# An antibody Fv against a DUF1488 protein, swap by swap

We began with an antibody Fv that sat across helices and neighbouring loops of a DUF1488 domain-containing protein from Gammaproteobacteria. Every structure and every effect on binding here was computed, and none was measured.

The target: MEFEDAASWDDKFSGVKFAAKAAGKRYIFAVSRSALIDFFQTADTKEQAFLNFEENRSRFERLATRRVVEEKLPHDDGPIVITYLICIEYQL

The starting Fv: VH: EVQLVQSGAEVKKPGESLKISCKGSGYTSTIKLIGWVRQMPGKGLEWMGIIDLYDSRTKYSPSFQGQVTISADKSITTAYLQWSSLKASDTAMYYCARLDGAGIRITVKLWGQGTLVTVSS VL: DIVMTQTPLSSPVTLGQPASISCRSSQSLLNDTGYYTLSWLQQRPGQPPRLLIYEASNRASGVPDRFSGSGAGTDFTLKISRVEAEDVGVYYCMQLSLGGSTFGGGTKVEIK

A model of the two together, with the target as the first chain:
């Protein structure tokens, strides 16, 4: 998958959204606040959550790729959510 | 300060439906993952499954997949265990538990008081 | 599923004497971060389970130091150095894996 450099906070979801392309399809991923804060045991702020994502971006990108491939997830059924439980399941 | 409070004991007949609850109370911002455990009379503990309250994603133990439904209402920090058609063999004590952790280092530190479910004709 | 085998099934013990409980897993419980996913639980009569030991050897808050956990790989041990009347109950080892968290069959500790 080719991941786009841009990532942004989504207030409604309360987490970080990022995206990738593969085979002409665009996949949207959303990492929950619990995955960003509770998994890394840091201060619970939007700013810190974003830093946790950026510092660990390659790990989230590998996890996102594995989820799409192993679960055969579609690109067009809304954001693929990455929560605390998913981080543990995929051994972030 | 944080507690898991389960719904009260149930006496049911085979074929009836049932939904029992596990509610986090106190300082609840840290309740993320809730597991369910069955203990049949005089028997050991059996893991049934786990739910992430954030998005309701569930993971069932294989022997319970398709036998029960685990669900959640994030707005009231509550997890549920539900049967569409109870059997006498569902007679057991049911515990909920909260998983705490740092990264993939998770443990079960907090337990609910249990809900006794009795299914008899 | 990871199979957890506990021995003995029952451990009658004289007050003040030690007790030792063994737990063997069907595969290594070492996770990728170098920590064991093995916990020990105590269930006193009529009560919910209580965490005693986590990550094989760490005592949970409020657990007396007469309880200790040890082991590595697939073989783990819970020891009670001096059994007290309040230690009566069933002890379970538990591994926590999202695909198949499992418990040992339990060991009943009782005063003889």
């Amino acid at each position: 998958m080719e991941f786009e450099d841009a990532a942004s906070w989504d207030d409604k979801f309360s987490g970080v959204k990022f995206a990738a392309k593969a085979a002409g399809k665009r996949y949207i991923f959303a990492v929950s606040r619990s995955a960003l804060i509770d998994f890394f045991q840091t201060a619970d702020t939007k700013e810190q959550a974003f830093l946790n994502f950026e510092e660990n971006r390659s790990r989230f990108e590998r996890l996102a790729t594995r989820r799409v491939v192993e679960e055969k997830l579609p690109h067009d059924d809304g954001p693929i959510v990455i929560t605390y439980l998913i981080c543990i399941e995929y051994q972030l | 300060e944080v507690q898991l409070v389960q719904s009260g004991a149930e006496v049911k007949k085979p074929g009836e439906s049932l939904k029992i609850s596990c509610k986090g109370s106190g300082y609840t911002s840290t309740i993320k993952l809730i597991g369910w455990v069955r203990q049949m009379p005089g028997k050991g503990l059996e893991w049934m499954g786990i739910i992430d309250l954030y998005d309701s994603r569930t993971k069932y133990s294989p022997s319970f997949q398709g036998q029960v439904t685990i669900s959640a209402d994030k707005s009231i920090t509550t997890a549920y265990l539900q049967w569409s058609s109870l059997k006498a063999s569902d007679t057991a004590m049911y515990y909920c538990a909260r998983l705490d952790g740092a990264g993939i280092r998770i443990t079960v530190k907090l337990w609910g008081q249990g809900t006794l479910v009795t299914v008899s004709s | 599923d990871i199979v957890m085998t506990q021995t003995p099934l029952s451990s009658p013990v004289t007050l003040g004497q030690p007790a030792s409980i063994s737990c063997r897993s069907s595969q290594s419980l070492l996770n990728d971060t170098g920590y064991y996913t093995l916990s020990w639980l105590q269930q006193r009569p009529g009560q919910p389970p209580r965490l005693l030991i986590y990550e094989a050897s760490n005592r949970a808050s409020g657990v007396p130091d007469r309880f200790s956990g040890s082991g590595a790989g697939t073989d783990f041990t819970l020891k009670i150095s001096r059994v007290e009347a309040e230690d009566v109950g069933v002890y379970y080892c538990m591994q926590l894996s999202l695909g198949g968290s499992t418990f040992g069959g339990g060991t009943k500790v009782e005063i003889k």

Numbering runs sequentially along each chain. Antibody residues carry VH or VL, and unprefixed residues are the target's.

In CDR-H2, VH Asp52 hydrogen-bonded to Thr83 and the Leu85 backbone, VH Tyr54 lay against Phe13, and VH Asp55 touched Thr83. VH Arg57 formed salt bridges with Glu71 and Glu89, close to Arg67. The CDR-H3 backbone bonded to Phe39, Gln41 and Tyr84, while VL Leu98 rested on Leu85, Ile88 and Glu89. Each step was compared with the best design so far, the current lead.

## 1. VH K32F and G103L

VH K32F with VH G103L underperformed the start in silico. VH Lys32 had rested against Asp38, and the VH Gly103 backbone had bonded to Phe39 and Tyr84. The variant could not be placed reliably, so lost charge complementarity and crowding in CDR-H3 both remained possible causes.

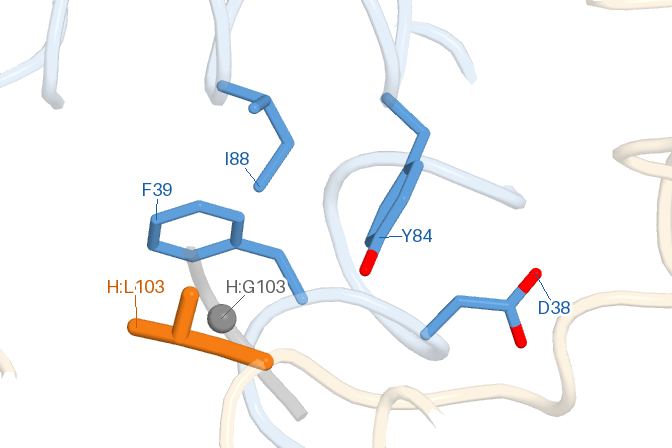
VH G103L is shown near Asp38, Phe39 and Tyr84, with the old residue in gray, the new in orange and the target's in blue. In every panel, a dashed line is a polar contact in that particular model; the text goes by what most predictions agree on, which may be fewer bonds.

## 2. VH K32I and K59R

Pairing VH K32I with VH K59R was predicted to be damaging. VH Lys32 had contacted Asp38, while VH Lys59 only grazed Glu89. No dependable complex emerged. Removing a positive charge beside an acid may have hurt, but the swaps were not tested separately.

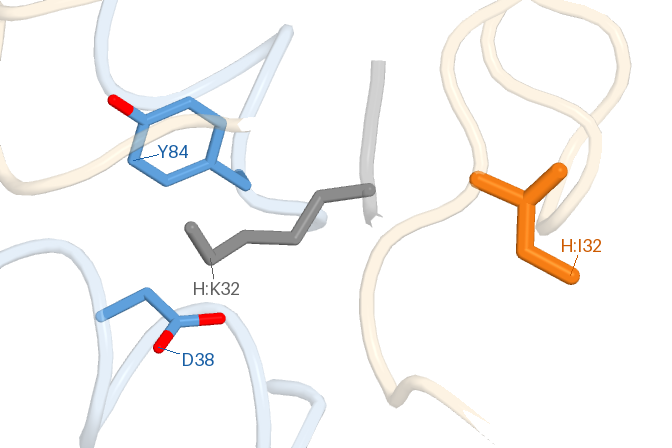
VH K32I appears with target Asp38 and Tyr84.

## 3. VH K59N and G101L

Next came VH K59N and VH G101L, which together underperformed in silico. VH Lys59 had little contact to lose, but the VH Gly101 backbone had bonded to Gln41 and Tyr84. Leucine might have obstructed that close approach, although the variant's position was too uncertain to tell.

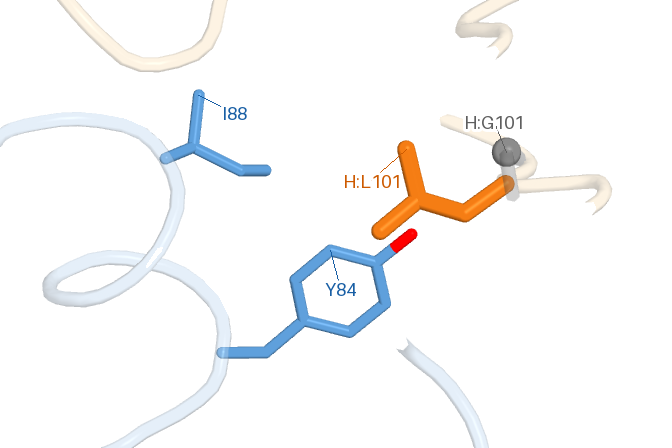
VH G101L, laid onto the earlier pose, is shown beside Tyr84 and Ile88.

## 4. VH D55E

On its own, VH D55E was predicted to be damaging. VH Asp55 had leaned on Thr83, and glutamate carried the same charge one carbon farther out. With no trustworthy placement for the variant, the contacts offered no explanation.

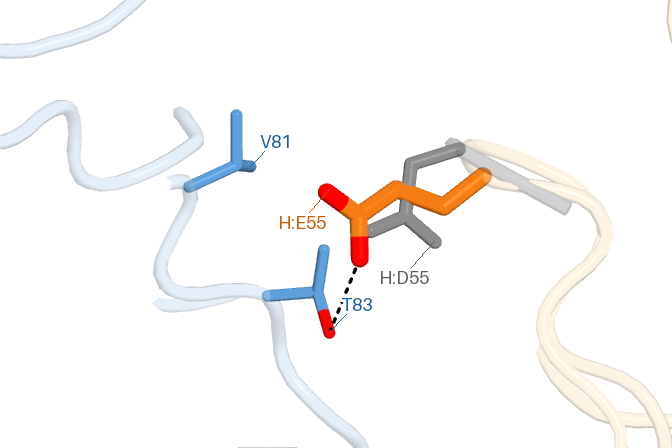
VH D55E is drawn with target Val81 and Thr83.

## 5. VH D52N and Y54W

The variant carrying VH D52N and VH Y54W underperformed in silico. VH Asp52 had bonded to Thr83 and the Leu85 backbone, and VH Tyr54 to the Phe13 backbone. An amide and a larger ring without a hydroxyl could each have disturbed those bonds, but the new arrangement was unresolved.

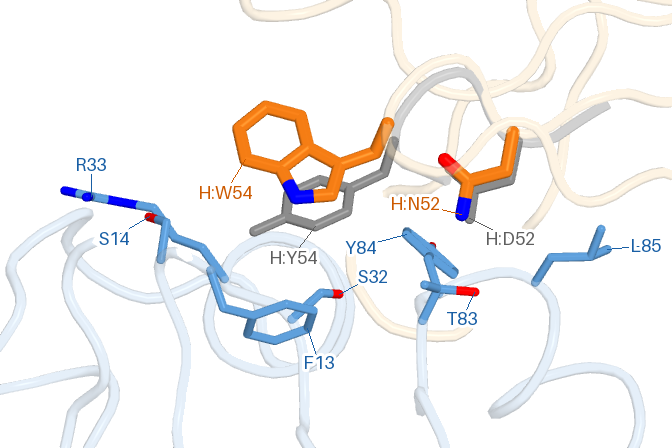
VH Y54W and D52N are overlaid on the earlier pose near Phe13, Ser32, Thr83 and Leu85.

## 6. VH R57N

The swap VH R57N was predicted to be damaging, so the start remained the current lead. VH Arg57 had faced a like charge in Arg67, but had also paired with Glu71 and Glu89 and touched Leu85 and Ile86. Asparagine perhaps surrendered those contacts without replacing them, though no reliable structure confirmed it.

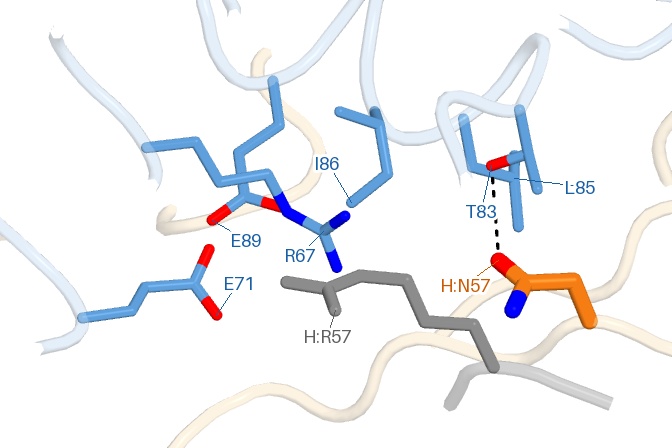
VH R57N is shown among Arg67, Glu71, Leu85, Ile86 and Glu89.

## 7. VH I104P and VL D32N

Together, VH I104P and VL D32N outperformed the start in silico, and both entered the current lead. VH Ile104 had only brushed Phe39 and Gln91, whereas the proline settled against Phe39. VL Asn32 likewise turned a glancing contact with Gln91 into a steady one. VH Ile31 and VH Ile106 also reached Tyr84, although VH Asp52 lost its bond to Leu85. Proline may have stiffened the loop usefully, but the credit belonged to the pair.

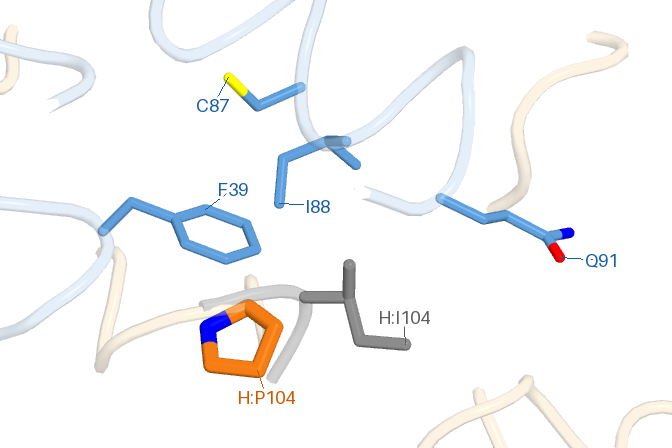
VH I104P appears beside Phe39, Ile88 and Gln91.

## 8. VH T30L and D55Y

VH T30L plus VH D55Y was predicted to be tolerated, with no clear gain, and was not kept. The leucine exchanged threonine's hydrogen bond to Asp38 for contact with Arg33 and Ser34. The tyrosine still touched Thr83, reached Phe13 and Ser32, and bonded to the backbones of Ser14 and Arg33. Neighbouring residues lost contacts with Tyr84 and Leu85, so gains and losses plausibly cancelled.

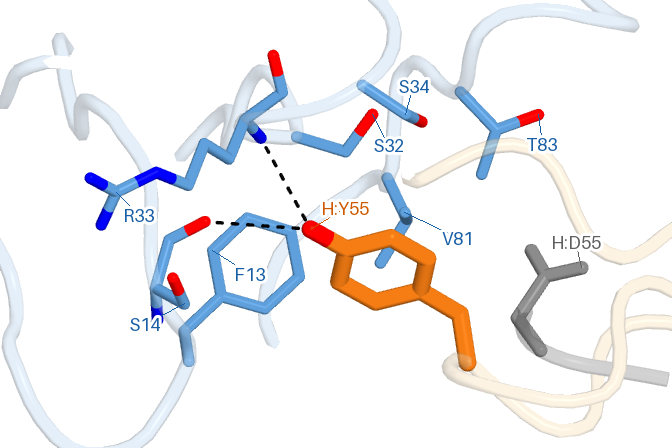
VH D55Y is drawn with Phe13, Ser14, Ser32, Arg33 and Thr83.

## 9. VH I106F and VL N32L

With VH I106F and VL N32L, the Fv underperformed badly in silico. VH Ile106 had nestled against Tyr84 and Ile88, and VL Asn32 against Gln91. The variant found no convincing position. The ring may have been too bulky, or leucine a poor partner for a polar glutamine.

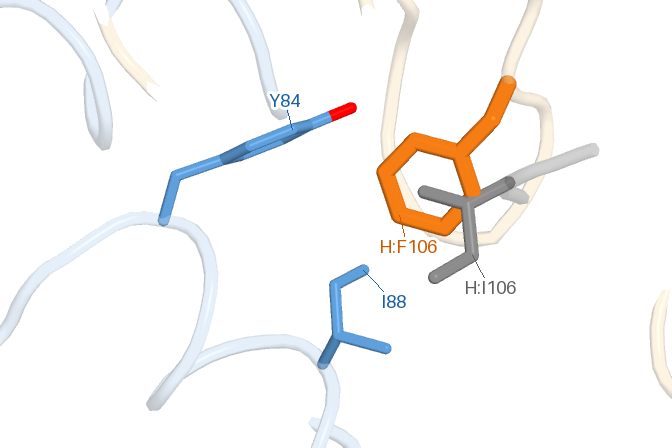
VH I106F is shown next to Tyr84 and Ile88.

## 10. VH D55E

VH D55E, now made on the lead from step 7, was predicted to be tolerated, and the current lead stayed unchanged. Glutamate touched Thr83 just as aspartate had and added no hydrogen bond. Some nearby contacts lapsed, including the salt bridge from VH Arg57 to Glu89, at no evident cost.

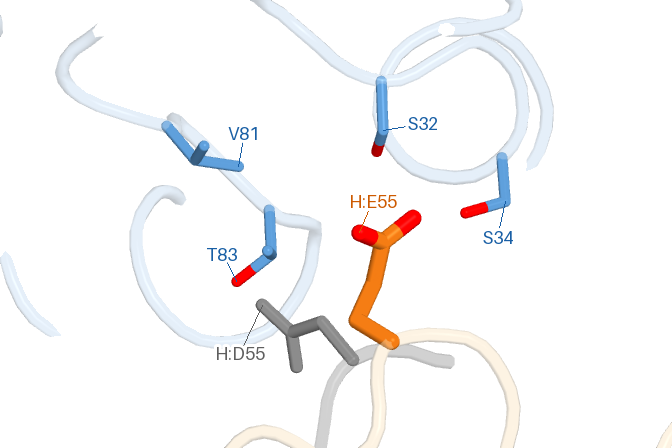
VH D55E appears with Ser32, Ser34, Val81 and Thr83.

## 11. VH D55E and R57D

Combining VH D55E with VH R57D was predicted to be strongly advantageous, and both were carried forward. The Fv shifted on the target. VH Glu55 now hydrogen-bonded to Ser32 and the Tyr84 backbone while touching Ser34 and Thr83. VH Asp57 gave up arginine's salt bridge with Glu89 and its proximity to Arg67, bonding instead to Thr83 and touching Leu85. In CDR-H1, VH Lys32 gained a salt bridge with Asp38 as VH Thr30 and VH Ile31 let go of it.

Step 10 had differed only at VH position 57, so aspartate made the difference once glutamate was present. Relief from Arg67 was probably not the whole story, since asparagine had also removed that charge in step 6, albeit on the start. More likely, the two acids together suited the hydrogen-bond donors around Thr83.

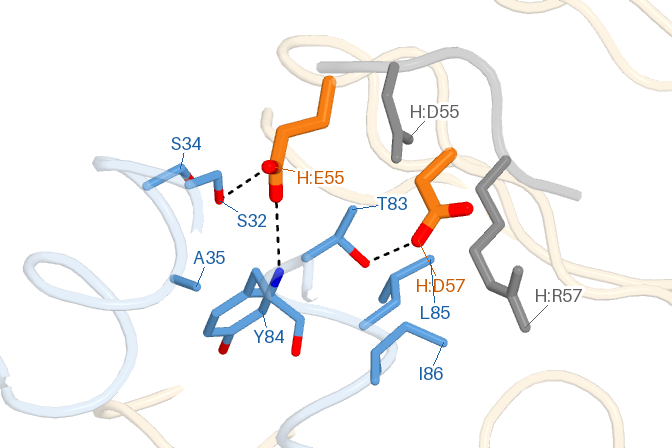
VH R57D and D55E are shown with Ser32, Ser34, Thr83, Tyr84 and Leu85.

## 12. VH G103L and VL N32L

VH G103L alongside VL N32L underperformed the current lead by a wide margin in silico. VH Leu103 touched Phe39 but lacked glycine's backbone bonds to Gln41 and Tyr84. VL Leu32 kept its own backbone bond to Gln91, yet its side chain could not bond to the backbones of Gln91 and Leu92 as asparagine had. Either loss could have mattered.

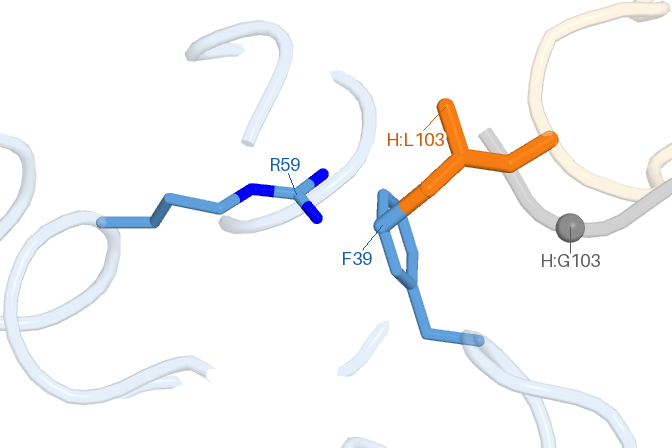
VH G103L is drawn near target Phe39 and Arg59, with the old binder laid onto the new pose.

## 13. VH E55I

The single swap VH E55I was predicted to be severely damaging. Isoleucine still touched Thr83, but the hydrogen bonds to Ser32 and the Tyr84 backbone vanished, and VH Lys32 lost its packing against Asp38 and Tyr84. In this pose, the site apparently needed glutamate's polar tip, which a branched hydrocarbon could not imitate.

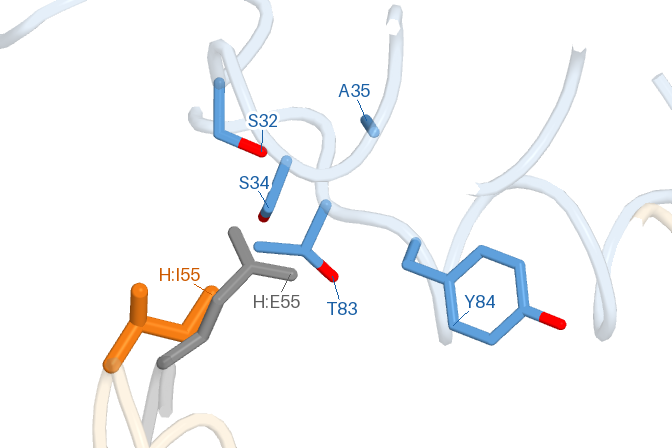
VH E55I appears among Ser32, Ser34, Thr83 and Tyr84.

## 14. VH E55N and G103L

Then came VH E55N with VH G103L, a pair that greatly underperformed in silico. No credible complex was obtained. Asparagine may have been too short to reach Ser32 and Tyr84 as glutamate did, and leucine may again have disrupted glycine's backbone bonds to Gln41 and Tyr84.

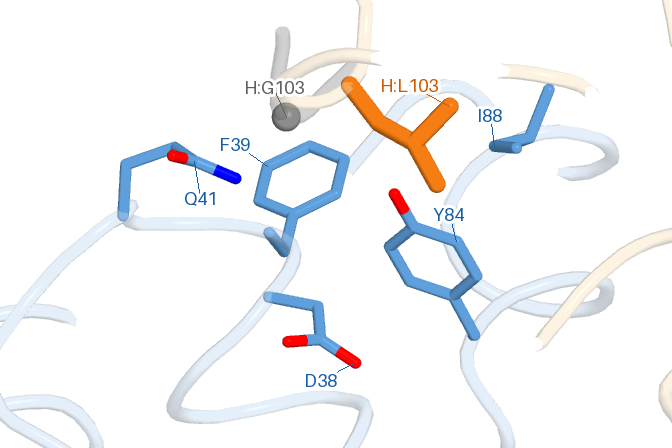
VH G103L is shown with Asp38, Phe39, Gln41 and Tyr84.

## 15. VH T30N

VH T30N was predicted to be advantageous and joined the current lead. Neither threonine nor asparagine held a lasting contact with the target in this pose, and the only change elsewhere was that VH Leu33 left Leu85. The contacts did not explain the gain.

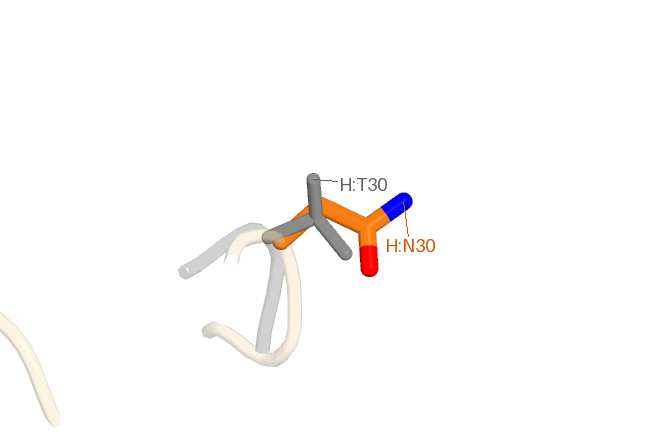
VH T30N is shown with no target residue near enough to draw.

## 16. VH P104E and VL S97T

Introducing VH P104E and VL S97T was predicted to be highly damaging. Where proline had met Phe39, glutamate lay against Gln91. Both VH Gly103 and VH Ile106 lost their hold on Tyr84. VL position 97 made no consistent contact either way. That pattern suggested a rearranged CDR-H3, though an indirect effect of the VL swap could not be excluded.

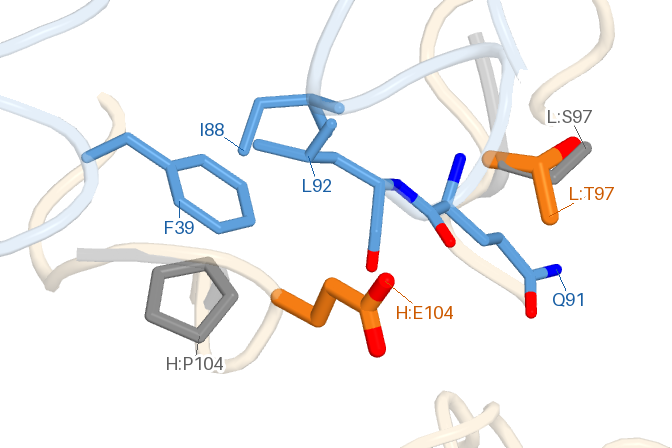
VH P104E and VL S97T are drawn with Phe39, Ile88, Gln91 and Leu92.

## 17. VH D57Y

VH D57Y underperformed the current lead in silico. Tyrosine kept contact with Thr83 and Leu85 and added Ile86, but lost aspartate's hydrogen bond to Thr83. VH Lys32 and VH Leu33 also came away from Tyr84. The extra nonpolar contact seemingly failed to repay those losses.

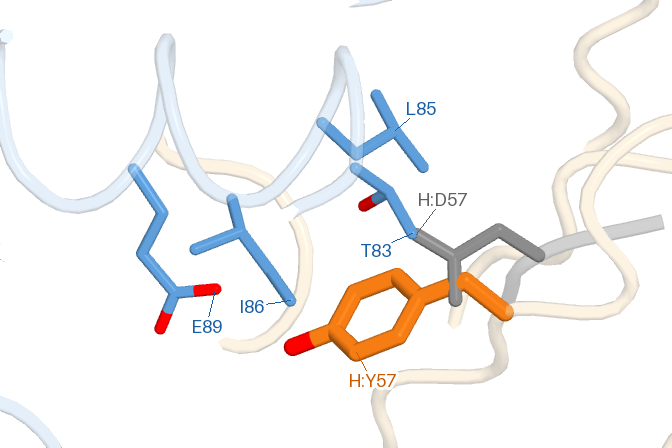
VH D57Y appears beside Thr83, Leu85, Ile86 and Glu89.

## 18. VH D57W and G103N

The combination of VH D57W and VH G103N was predicted to be very damaging. VH Asp57 had bonded to Thr83, and the VH Gly103 backbone to Tyr84. Larger residues could have disrupted either site, but the variant's placement was too doubtful to say which.

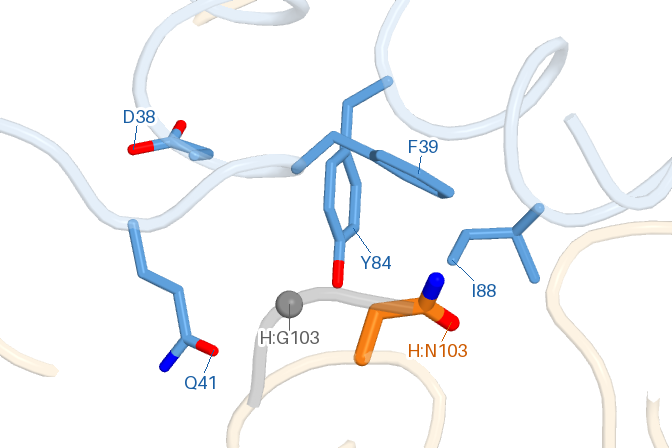
VH G103N, laid onto the earlier pose, is shown near Phe39, Gln41 and Tyr84.

## What this target wants

The best design came from step 15 and far outperformed the start in silico, with a confidently modelled interface. It carried VH T30N, D55E, R57D and I104P, plus VL D32N.

Its sequence: VH: EVQLVQSGAEVKKPGESLKISCKGSGYTSNIKLIGWVRQMPGKGLEWMGIIDLYESDTKYSPSFQGQVTISADKSITTAYLQWSSLKASDTAMYYCARLDGAGPRITVKLWGQGTLVTVSS VL: DIVMTQTPLSSPVTLGQPASISCRSSQSLLNNTGYYTLSWLQQRPGQPPRLLIYEASNRASGVPDRFSGSGAGTDFTLKISRVEAEDVGVYYCMQLSLGGSTFGGGTKVEIK

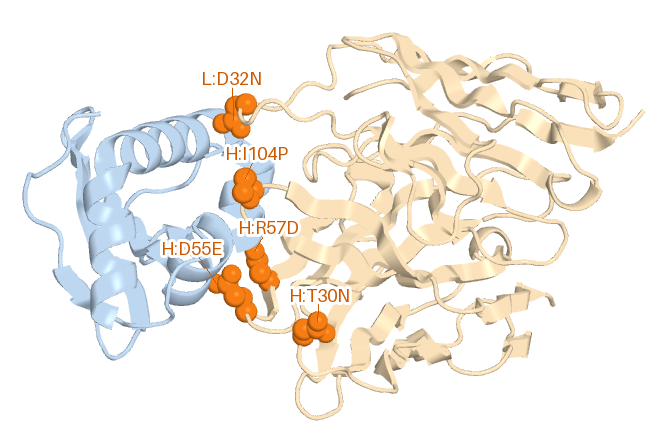
The whole final complex shows the target in pale blue and the Fv in pale orange, with side chains that differ from the start as orange spheres.

The predictions favored a nonpolar centre with polar bonds around it. VH Leu33, VH Ile50, VH Ile106 and VL Leu98 covered Tyr84, Leu85 and Ile88. Beside them, the best-supported preferences were glutamate at VH 55, reaching Ser32 and the Tyr84 backbone, and aspartate at VH 57, bonding to Thr83. Glutamate paid off only with that partner. VH Lys32 and VH Lys59 supplied positive charges for Asp38 and Glu89.

On evidence from paired swaps, the predictions also favored glycine at VH 103 for its backbone bond to Tyr84, proline at VH 104 against Phe39, and asparagine at VL 32 for Gln91 and Leu92. Asparagine at VH 30 was preferred for no visible reason.

They argued against isoleucine at VH 55 or an aromatic ring at VH 57 in the final pose, and against every variant that replaced a CDR-H3 glycine or put a hydrophobic residue at VH 32 or VL 32. Around this centre, they favored keeping a well-placed hydrogen bond over trading it for nonpolar bulk.